Scientist: The target is a glyoxalase-like domain-containing protein from Enterobacterales, possibly just one domain of it: MSVTGIEKLEFGVDDLTHCARFMRDFGLAGDASGQRFTTLSGARVELNPIHSPDLPPAFEAGNTLRRMTWGVADRAALDALRPKLSRQPAFREIDGALECQDPNGMTLRVQVTQTSRGDAER

The starting design is a 66-residue minibinder: MKNPADVALFILVIYPDLYYGGLPVSKVRERFRFYMSIFEPELSDEEVEEDFEELLAIVRELKASQ

Backbone model:
């Protein structure tokens, strides 16, 4: 049991109002900015400007997911995933997390869990 | 996937790939199989396919309701 869950989804969008409405209609709880949303499990969904320098490069057009972040229980669990993740393109270790690209070029990040809900919520 | 929270999040992962990014279903399926090989490695290939088809059905219903 190495992955505890999805911790964050980071989207690049050009129409914040439309995308924020979609997220609210989907059932997510949003903050006042309309850019950050939380699920019942404590995962975060973030809407960022489509050209934000904080996002990985887009590999497809439009309002799409730019990074998916997963949590694992501890460093040992993260290290156990390294051999599989290191076979993916663009593998790197950054800020204590492992990042790589999925088969279609989107960024996957795996880190020791930082979600506040803890083990009881899995 | 047994956890409803994971199902909801994976809907958000694949919906924009299909309808904003224009990825063919085959590419979306390939990505999902890659994720599940790490996310829930104990699932059989058949179980992963069943999960993907369920997600795809939900995503298609969501699109149709738009």
């Amino acid at each position: 049991m190495s992955v505890t869950g999805i911790e964050k989804l980071e989207f690049g969008v050009d129409d914040l109002t439309h995308c924020a409405r979609f997220m609210r209609d989907f059932g997510l709880a949003g903050d006042a900015s309309g850019q950050r949303f939380t699920t019942l499990s404590g995962a975060r969904v973030e809407l960022n400007p489509i050209h934000s320098p904080d996002l990985p490069p887009a590999f497809e057009a439009g309002n799409t997911l730019r990074r998916m972040t997963w949590g694992v229980a501890d460093r040992a669990a993260l290290d156990a995933l390294r051999p599989k993740l290191s076979r993916q393109p663009a593998f790197r270790e950054i800020d204590g997390a492992l990042e790589c690209q999925d088969p279609n070029g989107m960024t996957l990040r795996v880190q020791v869990t930082q979600t506040s809900r803890g083990d009881a919520e899995r | 996937m047994k956890n409803p929270a994971d199902v909801a999040l994976f809907i958000l992962v694949i919906y924009p790939d299909l309808y904003y990014g224009g990825l063919p279903v085959s590419k979306v399926r390939e990505r999902f199989r890659f994720y599940m090989s790490i996310f829930e490695p104990e699932l059989s290939d058949e179980e992963v396919e069943e999960d993907f088809e369920e997600l795809l059905a939900i995503v298609r219903e969501l699109k149709a309701s738009q």

Where does it sit?

Colleague: Its first helix lies across target Ile6, Leu9, Phe11, Phe22 and Phe26. Its second meets target Met68, Trp70, Leu81 and the loop around Asp102. All structures here are computed, and every binding effect is predicted from them rather than measured. Each candidate carries binder substitutions and is compared with the parent, the best design so far.

Scientist: What about leucine 9 to phenylalanine with tyrosine 35 to phenylalanine?

Colleague: The pair is predicted to be deleterious. In the first helix, position 9 keeps its neighbors, target Ile6, Leu9, Thr39 and Ala43. In the second, position 35 loses its hydroxyl and its hydrogen bond to target Asp102. Either change could be responsible.

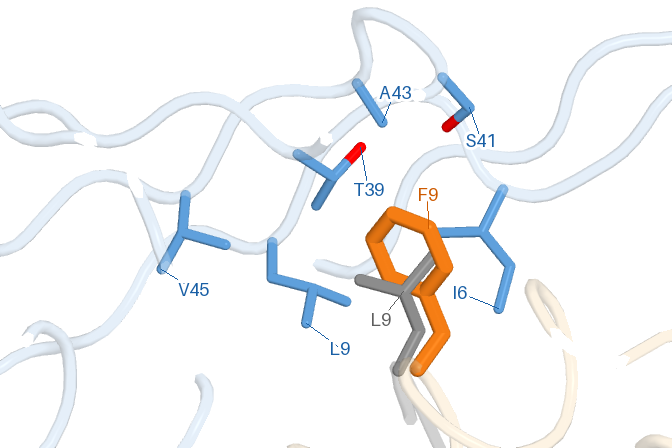
Leucine 9 to phenylalanine near target Ile6, Leu9 and Ala43, with the old side chain gray, the new one orange and the target blue. Each close-up shows one of several predicted models, with close polar atoms joined by dashes; the description keeps to bonds found in a majority of the models.

Scientist: And leucine 12 to tyrosine?

Colleague: Predicted affinity falls sharply. The leucine nestles against target Leu9, Met23 and Phe26; tyrosine loses Met23, and the binder shifts. A large ring with a polar tip probably fits this greasy spot poorly.

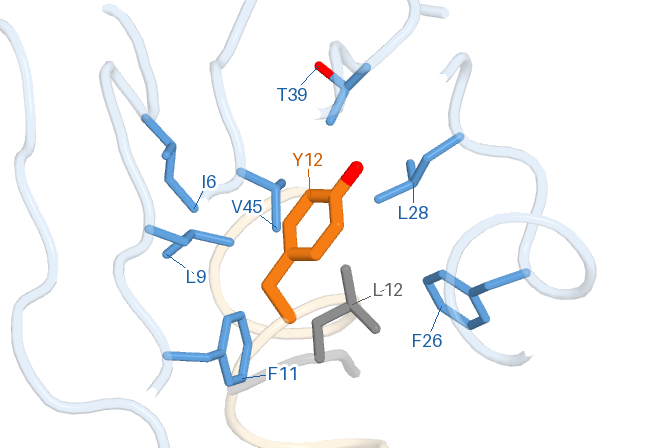
Leucine 12 to tyrosine among target Leu9, Phe11 and Phe26.

Scientist: Leucine 12 to glutamine, together with isoleucine 38 to leucine?

Colleague: A large predicted loss. Glutamine keeps only target Phe26, position 38 trades target Trp70 and Leu81 for Leu85, and the binder moves. A polar amide among hydrophobic residues is a plausible cause, but it is not tested alone.

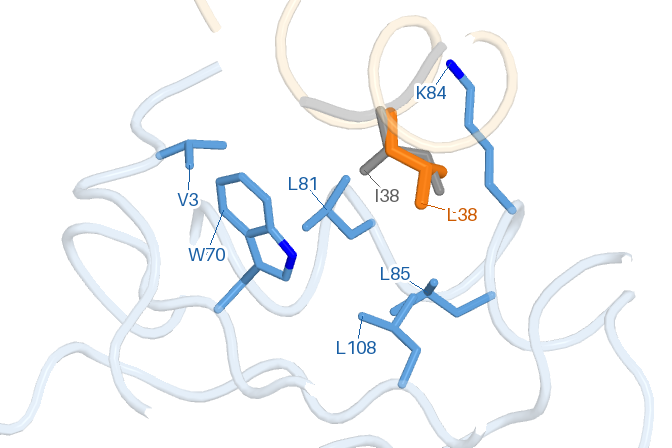
Isoleucine 38 to leucine near target Trp70, Leu81, Lys84 and Leu85.

Scientist: How do isoleucine 11 to valine and phenylalanine 34 to lysine fare?

Colleague: They are predicted to be strongly deleterious. In the parent, the isoleucine touches target Phe26, and the phenylalanine rests on target Gln88, Asp102 and Pro103. The candidate has no reliable placement, so its contacts cannot tell us why.

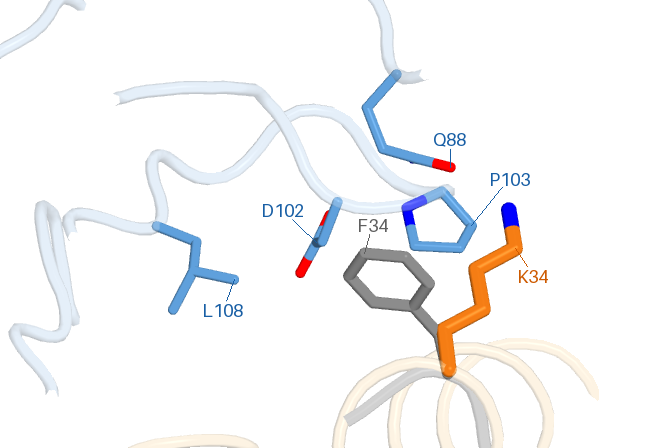
Phenylalanine 34 to lysine, overlaid on the parent's pose, near target Gln88, Asp102 and Pro103.

Scientist: What does isoleucine 38 to tryptophan do?

Colleague: Predicted affinity falls. Tryptophan keeps target Trp70, Leu81 and Lys84 and adds Leu85, while binder Leu9 loses touch with target Leu9. The bulky ring may disturb the fit elsewhere.

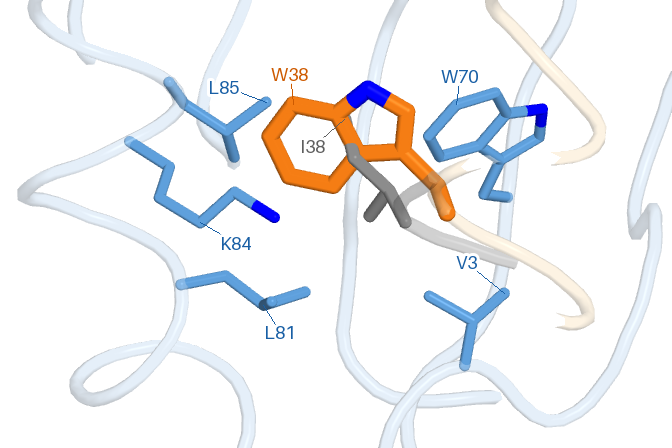
Isoleucine 38 to tryptophan beside target Trp70, Leu81 and Leu85.

Scientist: Suppose we take tyrosine 20 to lysine and tyrosine 35 to aspartate.

Colleague: That gives a large predicted loss. Position 20 lets go of target Asn63, and position 35 keeps Trp70 but loses Met68 and Asp102 as the binder shifts. Aspartate may be repelled by Asp102, though the lysine could matter too.

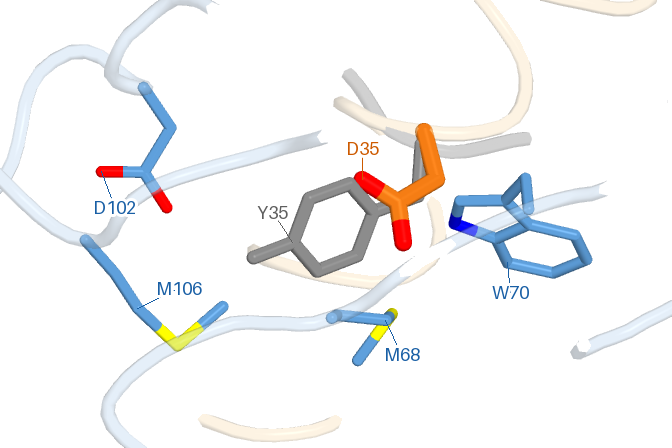
Tyrosine 35 to aspartate near target Met68, Trp70 and Asp102.

Scientist: Proline 16 to methionine, with leucine 62 to isoleucine?

Colleague: This is predicted to be beneficial, and it becomes the parent. Proline touches only target Phe11, whereas the long, flexible methionine also reaches Phe22 and Met23. Position 62, in the third helix, leaves target Phe22 and only grazes Phe26. Fuller packing at 16 is the likelier explanation, although the two are not separated.

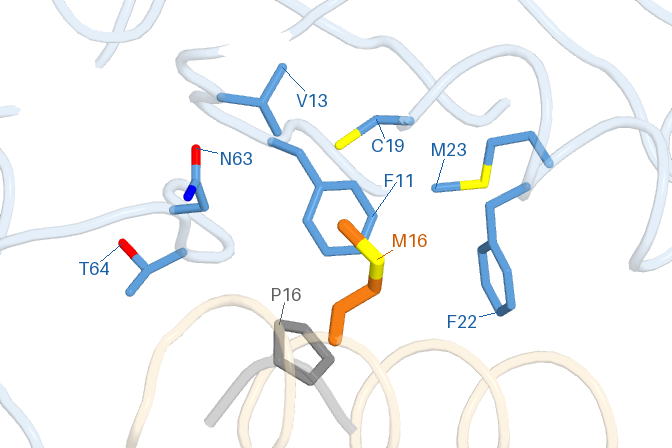
Proline 16 to methionine near target Phe11, Phe22 and Met23.

Scientist: What about asparagine 3 to serine and methionine 16 to glutamine?

Colleague: Predicted affinity drops. Position 3, near the binder's amino terminus, gives up only a faint contact. Glutamine retains target Phe11 but loses Phe22 and Met23, suggesting that position 16 needs nonpolar character as well as length.

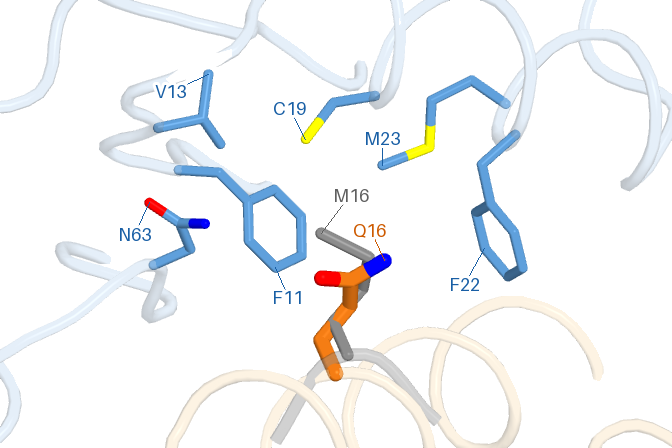
Methionine 16 to glutamine near target Phe11, Phe22 and Met23.

Scientist: Tyrosine 20 to asparagine, plus arginine 31 to threonine?

Colleague: The prediction is strongly deleterious. In this parent, the tyrosine lies against target His18 and Cys19 and hydrogen bonds to His18; the shorter asparagine touches Asn63 instead. Threonine leaves target Asp102 and hydrogen bonds to Asn104. Losing the ring may be the main cost.

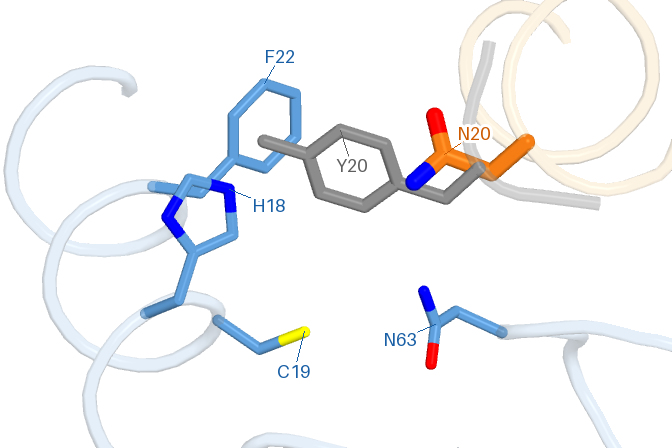
Tyrosine 20 to asparagine near target His18, Cys19 and Asn63.

Scientist: And arginine 31 to methionine by itself?

Colleague: A predicted gain, giving a new parent. This second-helix position moves from target Asp102 and Asn104 to Phe59, and binder Asp17 gains a hydrogen bond to target Thr64. The arginine's starting salt bridge with Asp102 is already absent in the parent, so an uncharged chain may suit the spot better.

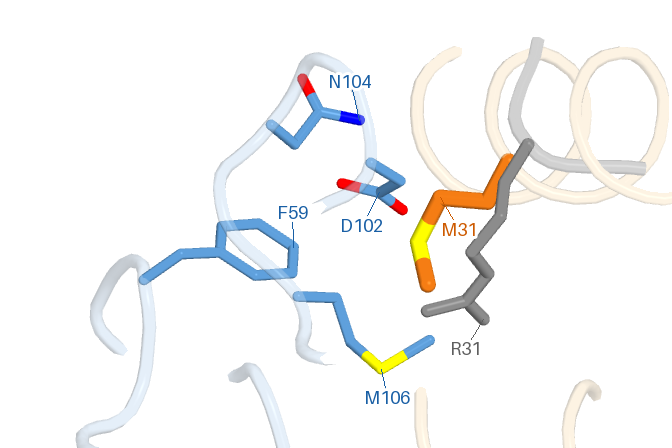
Arginine 31 to methionine near target Phe59, Asp102 and Asn104.

Scientist: What happens with aspartate 6 to leucine?

Colleague: It is predicted to be neutral, so the parent stays. Early in the first helix, aspartate hydrogen bonds to the backbone of target Ile6. Leucine gives that up but packs against Ile6 and Trp70, apparently an even trade.

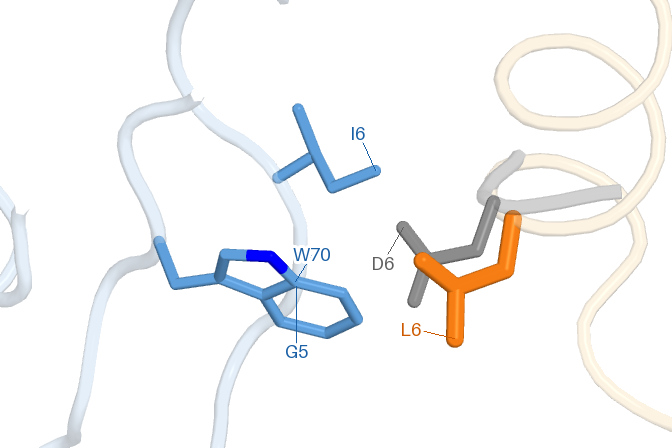
Aspartate 6 to leucine beside target Gly5, Ile6 and Trp70.

Scientist: Alanine 8 to lysine?

Colleague: Predicted affinity is essentially unchanged, and the substitution is not kept. Alanine only brushes target Phe26; lysine leans on it, with no evident benefit.

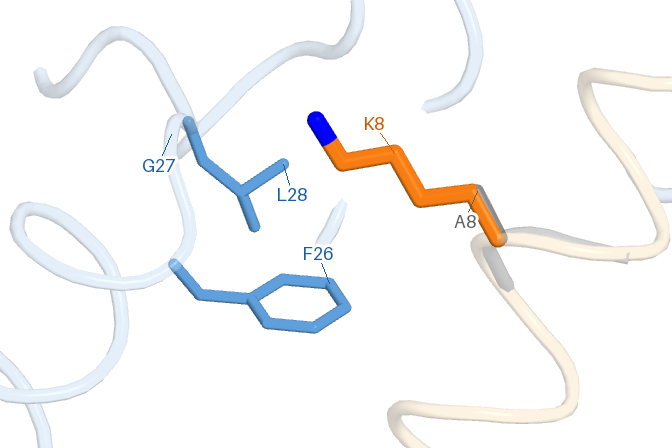
Alanine 8 to lysine near target Phe26 and Leu28.

Scientist: How about aspartate 17 to lysine with tyrosine 35 to phenylalanine?

Colleague: That is a predicted loss. Lysine forms a salt bridge with target Glu60, but binder Lys27 loses its own, and the aspartate's hydrogen bonds to the backbone of target Thr64 and Leu65 disappear. Phenylalanine adds target Leu108 while dropping the bond to Asp102. The new salt bridge may merely replace the old one.

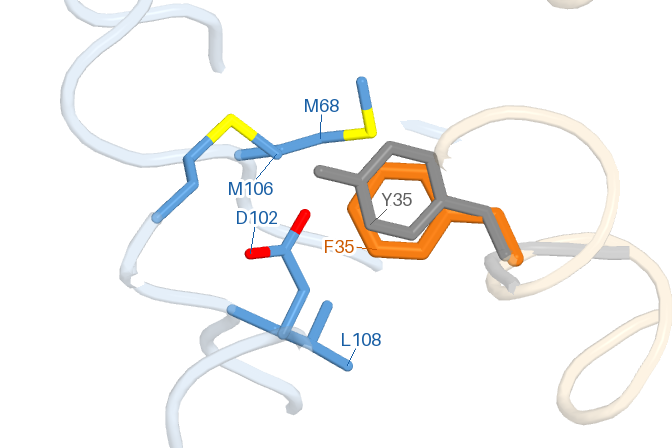
Tyrosine 35 to phenylalanine among target Met68, Asp102, Met106 and Leu108.

Scientist: Asparagine 3 to glutamine and leucine 23 to methionine?

Colleague: Predicted affinity declines. Position 3 keeps its hydrogen bond to the backbone of target Thr4. Position 23, in the loop between the first two helices, swaps target Glu60, Gly62 and Asn63 for Phe59. Branched leucine may fit that loop better.

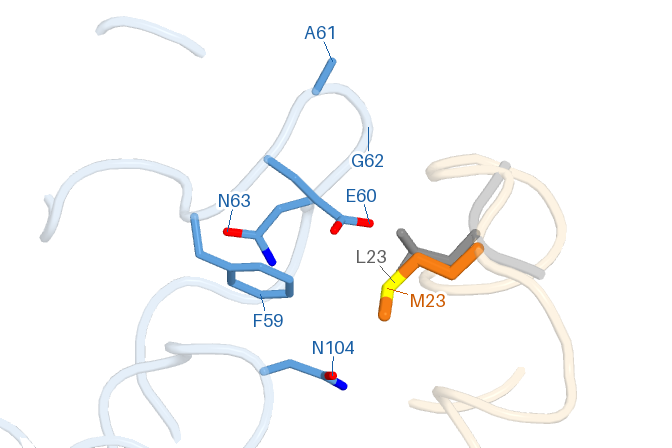
Leucine 23 to methionine near target Phe59, Glu60, Gly62 and Asn63.

Scientist: Aspartate 6 to glycine, combined with tyrosine 20 to lysine?

Colleague: Predicted affinity falls steeply. Neither new residue holds a lasting contact, so position 6 loses target Gly5 and Ile6, position 20 loses His18, Cys19 and Phe22, and the binder shifts. Glycine may also loosen the helix. All three candidates lacking binder Tyr20 show large predicted losses, though each carries another substitution.

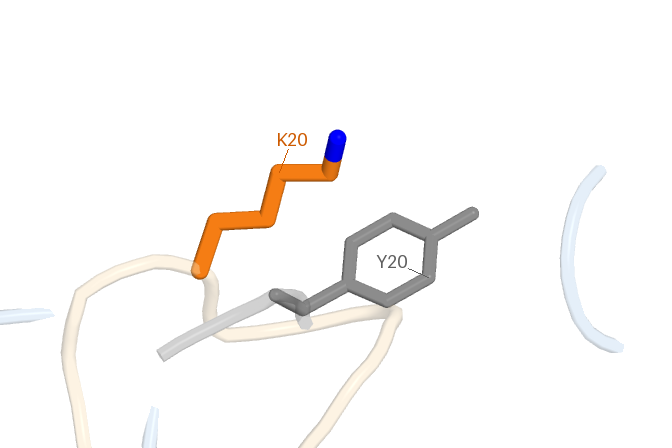
Tyrosine 20 to lysine, with the parent overlaid on the new pose and no target residue close enough to draw.

Scientist: What about aspartate 6 to leucine with tyrosine 35 to leucine?

Colleague: Predicted affinity rises, and both enter the parent. Position 6 again meets target Ile6 and Trp70. Position 35 keeps target Met68 and exchanges Met106 and the Asp102 hydrogen bond for Leu108. Since the substitution at 6 is neutral alone, the gain probably comes from 35 or the combination. Phenylalanine also reaches Leu108, so leucine's compact shape may be what matters.

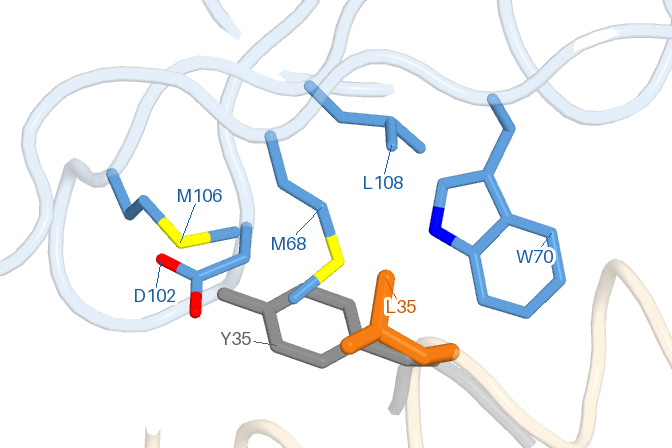
Tyrosine 35 to leucine among target Met68, Asp102 and Leu108.

Scientist: Alanine 8 to valine and glutamate 30 to arginine?

Colleague: They are predicted to be neutral, and the parent stands. Valine rests on target Phe26. Arginine, in the second helix, keeps target Pro103 and adds a hydrogen bond to Asn104, while binder Leu12 loses target Phe22. These changes may cancel.

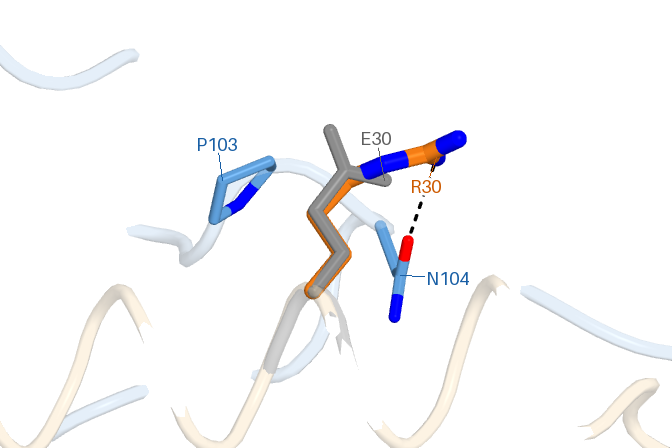
Glutamate 30 to arginine beside target Pro103 and Asn104.

Scientist: Which design is best overall?

Colleague: The one carrying leucine at 6 and 35, methionine at 16 and 31, and isoleucine at 62. It shows a large predicted gain over the start, with a confidently modelled interface: MKNPALVALFILVIYMDLYYGGLPVSKVREMFRFLMSIFEPELSDEEVEEDFEELLAIVREIKASQ

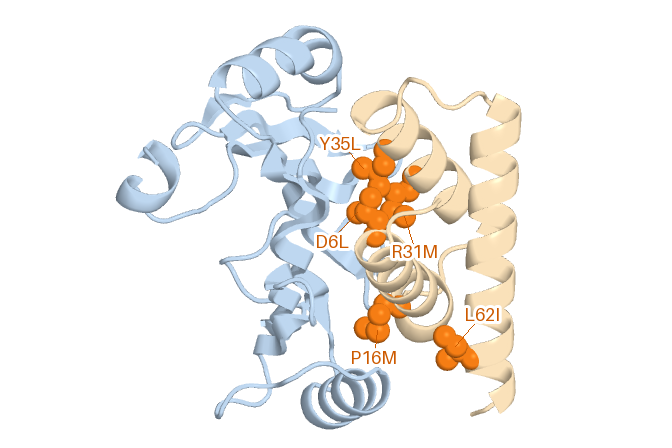
The final complex, target pale blue and binder pale orange, with side chains that differ from the start as orange spheres.

Scientist: So what does this target want from a binder?

Colleague: The predictions favor well-fitted hydrophobic side chains on two helices. On the first, binder Leu12 and Met16 cover the patch around target Phe22 and Met23, while binder Tyr20 offers a ring and a hydrogen bond to target His18. Binder Asp17 bonds to the backbone of target Leu65, and binder Leu23 rests on target Glu60.

On the second helix, they favor methionine at 31 and leucine at 35, the latter against target Met68 and Leu108. Binder Phe34, Ile38 and Phe39 extend the packing over target Pro103, Leu81 and Trp70. Positions 8 and 30 appear tolerant.

They argue against large rings at 12 or 38 and, less firmly because the substitutions are paired, against polar residues at 12 or 16, charges at 34 or 35, and replacing the tyrosine at 20.